The target is a putative gamma-glutamylcyclotransferase from the CS clade.

Target sequence: MTGTAFVYGTLMADEVLRLLIKRVPRTRPAVLPGYTRYKVKGQVFPAIVPSTSECKVEGKVLMDLSDKELEVLDVYESEEYYRATVSPVLDDGSTIKADVYVWKDQYRHMLQLEPWSYEDWFVNHHDAWVSKLTPNGAHPEGHM

Starting minibinder sequence: SNLPPLNPDQERVMRALEGRLREIARDYYATKAAGPSEESQRELEKMFAGLRRIRATARKHGMQPPRNFAGLAFQANMLYERVLAQ

This is the structural model for those sequences.
């Protein structure tokens, strides 16, 4: 059984995927219409919520995920998100059925109505973020 | 995964590590529900020690840590930052 996920935030980073699921899955660029991506107040990661049909989120699809790999992503994405089925548009104009993590309405007050930038996050926050995928992540065990 | 299959000794150790990880996950969710406190901080520090032991034991036996290890470490680190910010 294989699955597909549309990712738009920190899961766009290969090193995050490598640490979570022990591989980088096959990916394709994609756009998800009908959603808007916002900053989360006081955080460096984003969230999406349903929006008007003119809105869209740029990201990518992760292909050929196992059920066990999707479970890992469910644990990594906190309880503030739920998983929904969507149809992002691929780089060749076709659509693909995929799962996406959407921010729950009950937590909408935590969103900052300001767009989130992957490039800004990658430059400024990626390395610190990756360190959190190890226990007490400020000090990687293997070097010392 | 492109990792080699585990031998019977490694399988036995992996099952034990999976059990320890489930115990830590249970403690994590209880600590998250209890909210920030000095007790929450101490509980998270115990969880990090347990997670480090799981990683070290897996490495000693030539294995990767159990599934969900990185995700739980991430969640514990995020909660720890919130607790310290209080």
């Amino acid at each position: 059984m294989t699955g597909t996920a549309f990712v738009y935030g920190t899961l766009m980073a290969d090193e995050v995927l490598r640490l979570l699921i022990k591989r980088v899955p096959r990916t394709r660029p994609a756009v998800l219409p009908g959603y808007t991506r916002y900053k989360v107040k006081g955080q460096v990661f984003p969230a999406i919520v349903p929006s008007t049909s003119e809105c869209k989120v740029e990201g990518k699809v992760l292909m050929d995920l196992s059920d066990k790999e999707l479970e890992v992503l469910d644990v990594y994405e906190s309880e503030e998100y739920y998983r929904a089925t969507v149809s992002p548009v691929l780089d060749d104009g076709s659509t693909i059925k995929a799962d996406v993590y959407v921010w729950k309405d009950q937590y909408r007050h935590m969103l900052q109505l300001e767009p989130w930038s992957y490039e800004d996050w990658f430059v400024n926050h990626h390395d610190a973020w990756v360190s959190k995928l190890t226990p007490n992540g400020a000090h990687p065990e293997g070097h010392m | 995964s492109n990792l080699p299959p585990l031998n019977p000794d490694q399988e036995r150790v992996m099952r034990a590590l999976e059990g320890r990880l489930r115990e830590i996950a249970r403690d994590y969710y209880a600590t998250k529900a209890a909210g920030p406190s000095e007790e929450s901080q101490r509980e998270l520090e115990k969880m990090f020690a347990g997670l480090r032991r799981i990683r070290a034991t897996a490495r000693k036996h030539g294995m990767q840590p159990p599934r969900n290890f990185a995700g739980l470490a991430f969640q514990a680190n995020m909660l720890y930052e919130r607790v310290l910010a209080q």

All structures here are computed, and every statement about binding is a prediction from the modeled interface, not a measurement.

What happens with L72A, which shortens a leucine on the binder's third helix that only grazes target V75? The mutation is expected to reduce affinity sharply, so the starting design remains the baseline, the best design so far. The model finds no reliable bound arrangement, a loss that such a light contact does not explain.

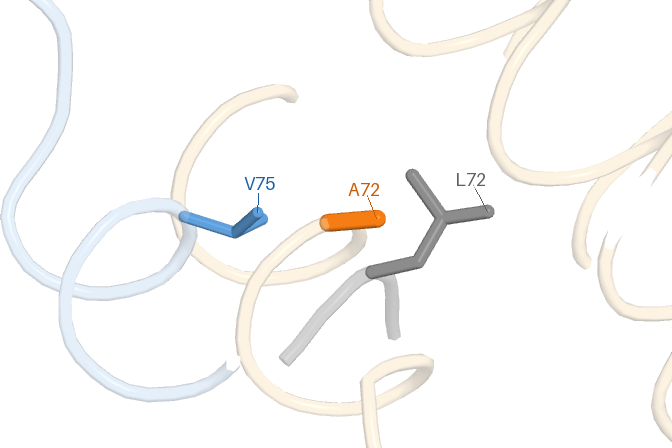
Binder mutation L72A beside target V75, with the old side chain in gray, the new one in orange and the target in blue. Here and below, any dashes link polar atoms that lie close in one sampled model; a bond that most other predictions lack is treated as absent in the text.

How do R55T and M78W fare together? Binder R55, on helix 2, rests against target P135 and forms a salt bridge with E141, while binder M78, on helix 3, meets target F45, W129 and K132. By the model, this variant is far less likely to bind, and it cannot be placed with confidence. Tryptophan may crowd the methionine's site, but the two effects cannot be separated.

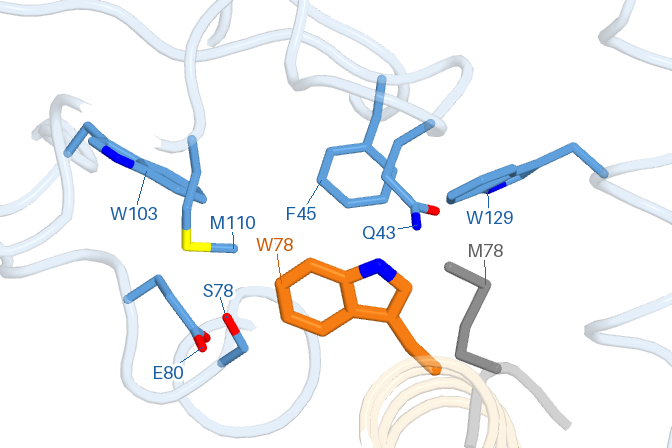
Binder M78W among target residues including F45, W103 and W129.

What does reversing a charge with R67D do? This binder loop arginine touches target K68 and V72, putting like charges close together. The mutation is predicted to boost binding greatly and joins the baseline. D67 forms salt bridges with target K22 and K68, and the backbone of binder P65 gains a hydrogen bond to K22. Relief of charge repulsion is a likely reason.

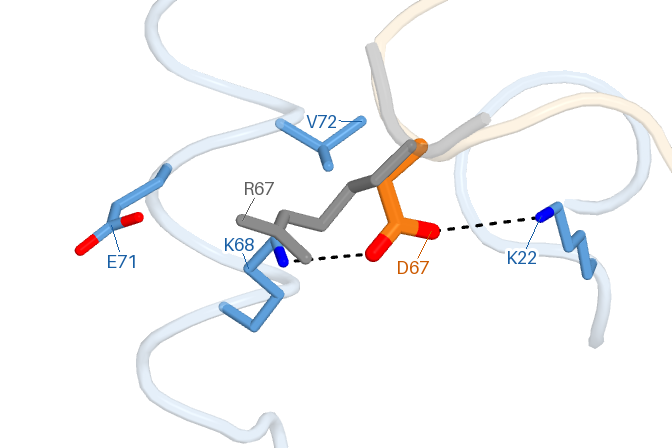
Binder R67D with target K22, K68, E71 and V72.

Can alanine stand in for the helix 2 leucine that lies against target P135? L51A is predicted to diminish binding severely. No dependable complex emerges, perhaps because alanine is too short to cover the proline ring or to support the binder's own helix packing.

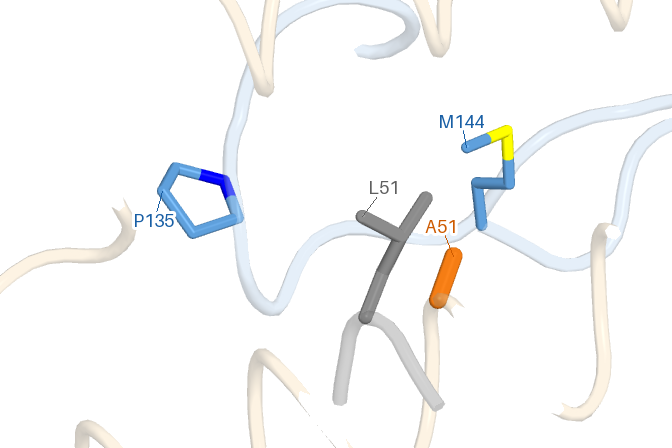
Binder L51A near target P135 and M144.

What about F48D, which replaces a helix 2 ring touching target P135 and N136? This variant is much less likely to bind, by the model, and has no convincing placement on the target. A charged group that prefers water is probably a poor partner for the nonpolar proline.

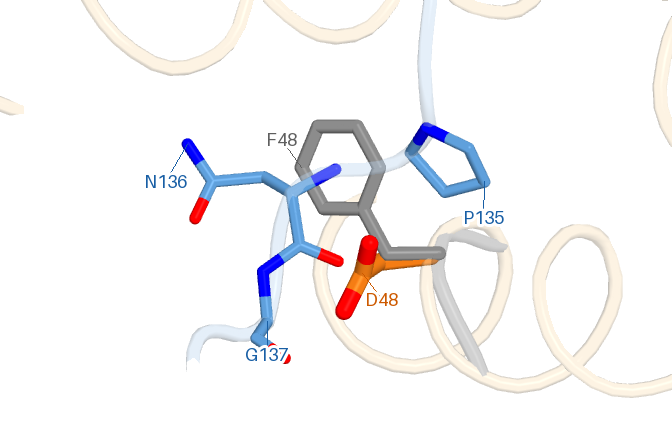
Binder F48D, laid onto the earlier design's pose, with target P135, N136 and G137.

What if F48I is paired with A70T? Binder F48 contacts target P135 and N136, and binder A70, on helix 3, sits against target L20 and L133. The pair is expected to reduce affinity greatly, and its bound position is uncertain. Both new side chains branch close to the backbone and may fit these helical sites badly, though either could be responsible.

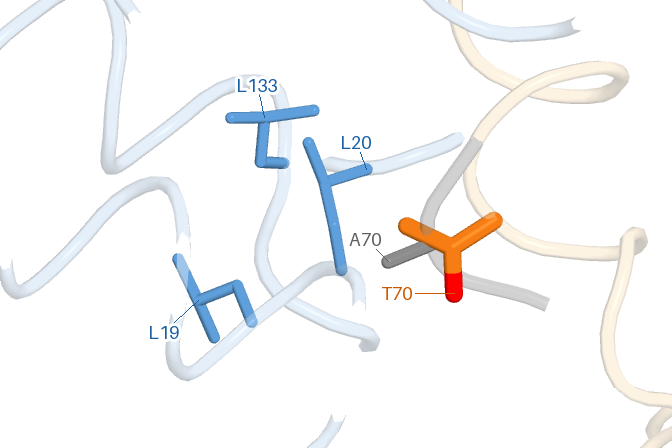
Binder A70T facing target L19, L20 and L133.

Does one added methyl group matter? G71A changes a helix 3 glycine that just brushes target L20 and V75. The mutation is expected to enhance affinity and is carried forward with R67D. A71 nestles against target V75 and Y76, although binder N68 loses touch with target V72 and V75. Alanine plausibly fills a small gap while steadying the helix.

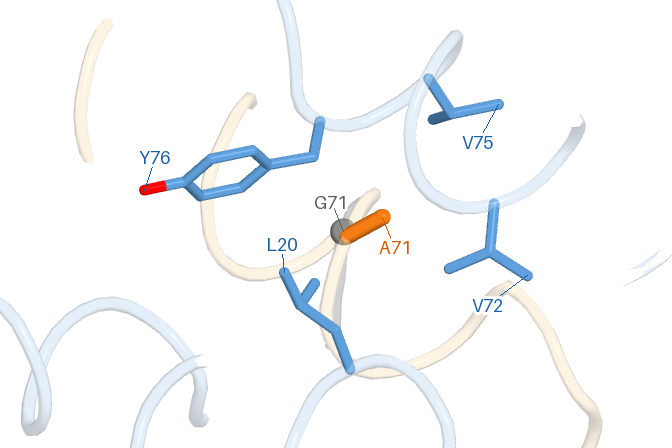
Binder G71A with target L20, V72, V75 and Y76.

What follows from Q75A, given that this helix 3 glutamine hydrogen-bonds to the backbone of target V75 and Y76? By the model, the variant is far less likely to bind. A75 makes no lasting contact, and binder N77 loses its hydrogen bond to target N136. The missing polar side chain probably helped anchor the helix.

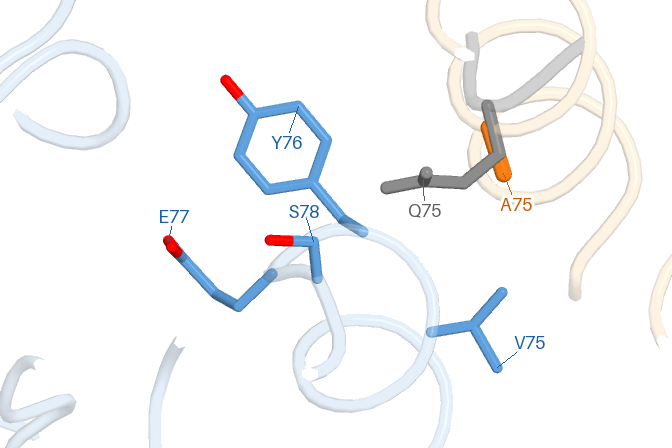
Binder Q75A beside target V75, Y76, E77 and S78.

How does D67L compare, when the baseline's loop aspartate pairs with target K22 and touches K68? Predicted binding is about the same, and D67 stays. Leucine gives up the salt bridge and lies against target K68 and V72. This suggests that the earlier gain came largely from removing arginine's positive charge, though nonpolar contact may also compensate for the lost bridge.

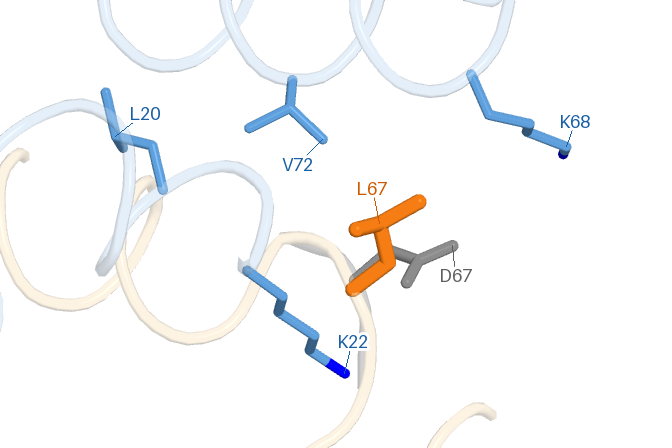
Binder D67L with target L20, K22, K68 and V72.

What comes of combining R55E with Q75R? In the baseline, binder R55 leans on target P135, and binder Q75 hydrogen-bonds to the backbone of target V75 and Y76. The pair is predicted to boost binding, and both mutations enter the baseline. R75 keeps the bond to target Y76 and lies along V75 and S78. E55 hardly reaches target P135, but binder E45 and K46 now meet the target loop from A138 to P140. Arginine seems able to take over glutamine's anchoring role, yet neither mutation can be credited alone.

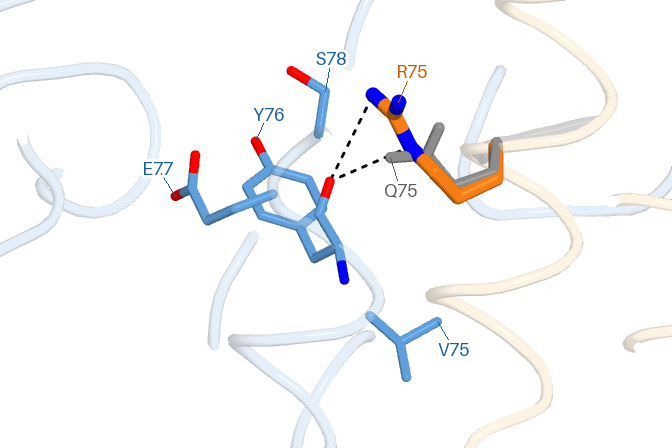
Binder Q75R beside target V75, Y76, E77 and S78.

What do the larger aromatics of L51W and D67Y bring? Binder L51 touches target P135, and binder D67 has its salt bridge with target K22. Together the mutations are expected to reduce affinity. W51 still meets P135, and Y67 spreads over target I21, K22, K68 and V72, but the salt bridge goes and helix 2 loses contacts with target G137, H139 and P140. Extra bulk at either site may shift the binder.

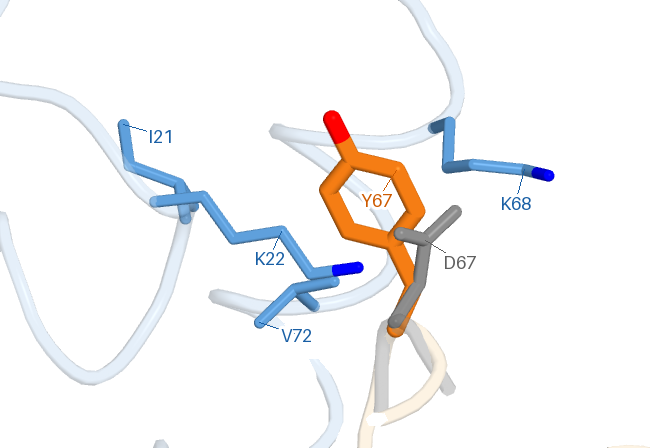
Binder D67Y with target I21, K22, K68 and V72.

How is the extra hydroxyl of F74Y received? This helix 3 phenylalanine sits among target Y76, W129, K132 and L133, and shares a backbone hydrogen bond with K132. The variant is less likely to bind, by the model. Tyrosine keeps those contacts, but binder E45 and K46 lose contacts along target A138 to P140. Burying a hydroxyl in this largely nonpolar pocket may be costly.

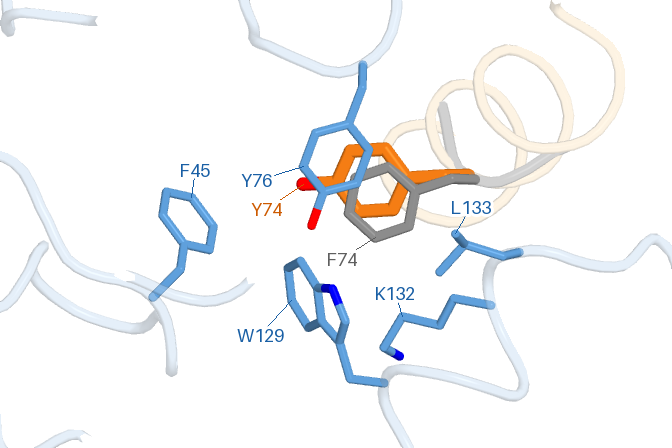
Binder F74Y among target F45, Y76, W129, K132 and L133.

What is the effect of N77R, where a helix 3 asparagine hydrogen-bonds to target N136 and the backbone of K132 and T134? The mutation is predicted to diminish binding. Arginine still touches K132 but makes none of those bonds, and helix 2 again loses contacts with target A138 to P140. The short amide probably matches the local geometry better.

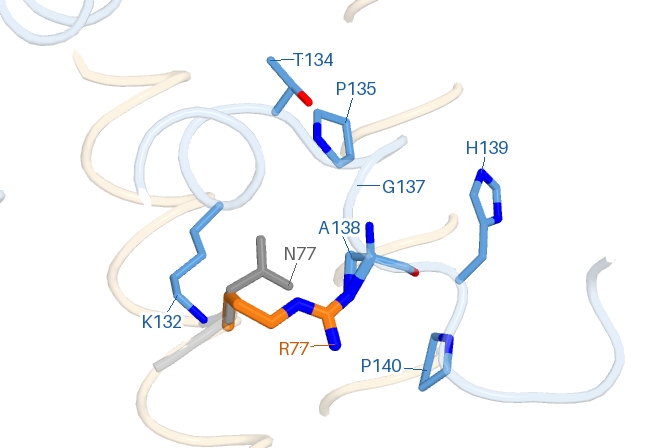
Binder N77R with target residues including K132, T134 and P135.

What happens when E45R and R52P both go into helix 2? Binder E45 touches target A138, H139 and P140. Binder R52 rests on target P135 and G137, and hydrogen-bonds to H139 and the backbone of N136 and A138. This combination is expected to reduce affinity substantially. R45 has no stable partner, and P52 retains only the P135 contact. Proline cannot donate those hydrogen bonds and may distort the helix, although the charge reversal could also contribute.

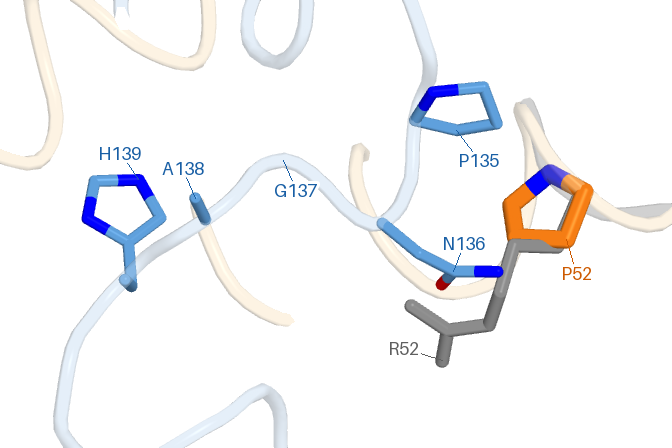
Binder R52P beside the target loop from P135 to H139.

Does Q64E change anything, at a binder loop glutamine that touches target K22? Expected affinity is essentially unchanged, so the baseline keeps Q64. Glutamate touches the same lysine without forming a salt bridge, which may be why the opposite charge adds nothing evident.

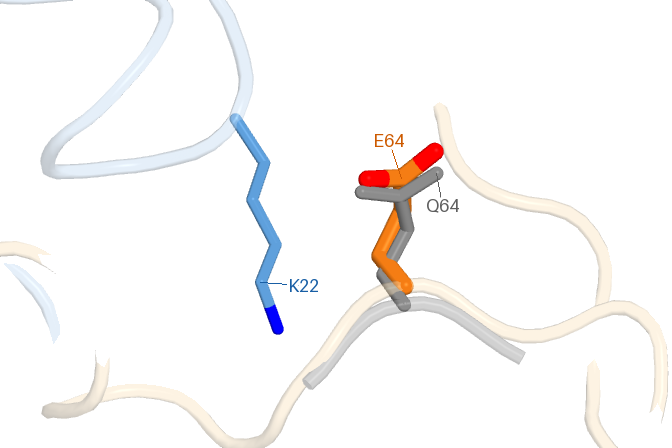
Binder Q64E next to target K22.

How does the variant with P65E and A73F do? Binder P65, in the loop, hydrogen-bonds through its backbone to target K22, and binder A73, on helix 3, meets target T134 and P135. The model rates it less likely to bind. E65 preserves the bond and F73 also reaches target K132 and L133, but binder E45 and K46 lose contacts with target A138 to P140. The ring may push that target loop away, or losing proline may loosen the binder's own loop.

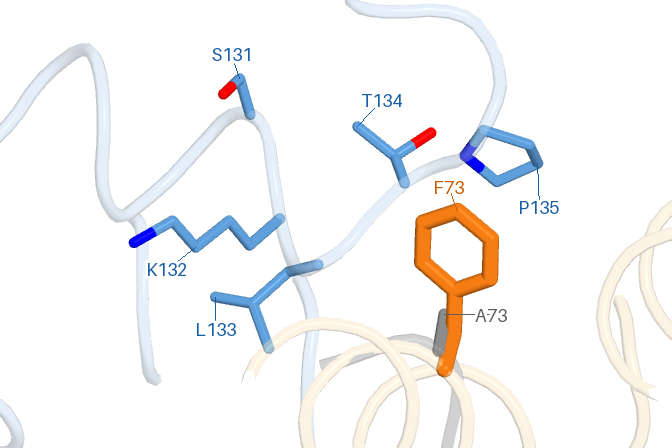
Binder A73F against target S131 through P135.

Can histidine take the place of the helix 2 phenylalanine lying on target P135 and N136? F48H is predicted to diminish binding. H48 leaves those residues and hydrogen-bonds to target H139, while binder E45 and K46 lose loop contacts and binder K32 gains a salt bridge with target E80. The new polar interactions apparently do not repay the loss of nonpolar cover on P135.

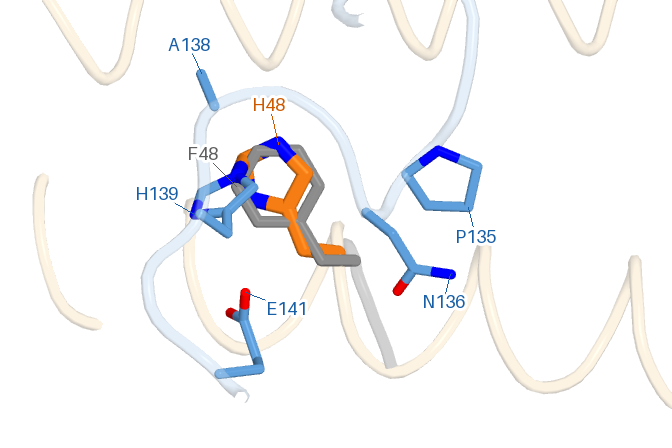
Binder F48H with target P135, N136, A138, H139 and E141.

The best design overall carries R55E, R67D, G71A and Q75R, and by the model it is far more likely to bind than the starting design.

Its sequence is: SNLPPLNPDQERVMRALEGRLREIARDYYATKAAGPSEESQRELEKMFAGLRRIEATARKHGMQPPDNFAALAFRANMLYERVLAQ

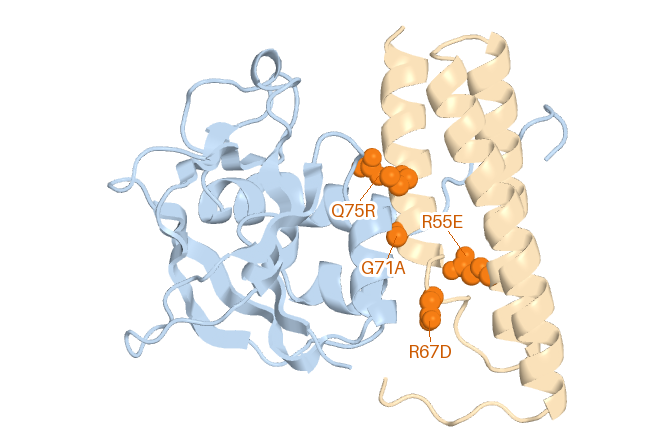
The whole final complex, with the target in pale blue, the binder in pale orange and the side chains that differ from the start as orange spheres.

The predictions favor a binder that surrounds target P135 with nonpolar side chains, here F48, L51, F69 and A73. Alanine at binder position 51, or aspartate or histidine at 48, is expected to weaken binding. Helix 3 supplies further packing, with binder F74 and M78 against the target surface around W129 and K132, and phenylalanine is preferred to tyrosine at 74. Small binder residues A70 and A71 fit against target L20, L133, V75 and Y76, with alanine preferred to glycine at 71.

Around this core, the model favors side chains that hydrogen-bond to the target's backbone: arginine at binder position 52, asparagine at 77, and glutamine or arginine at 75, the latter tested only alongside E55. Near target K22 and K68, binder position 67 does about equally well with aspartate or leucine, and much worse with arginine.

The predictions argue against trimming binder L72, despite its slight contact, and against giving up those backbone bonds. Proline at 52 and large aromatics at 51, 67, 73 or 78 deserve caution, though each appears only with another mutation. Many poorer variants also lose contact between helix 2 and target A138 to P140, so the favored design keeps that loop engaged while helix 3 stays closely seated.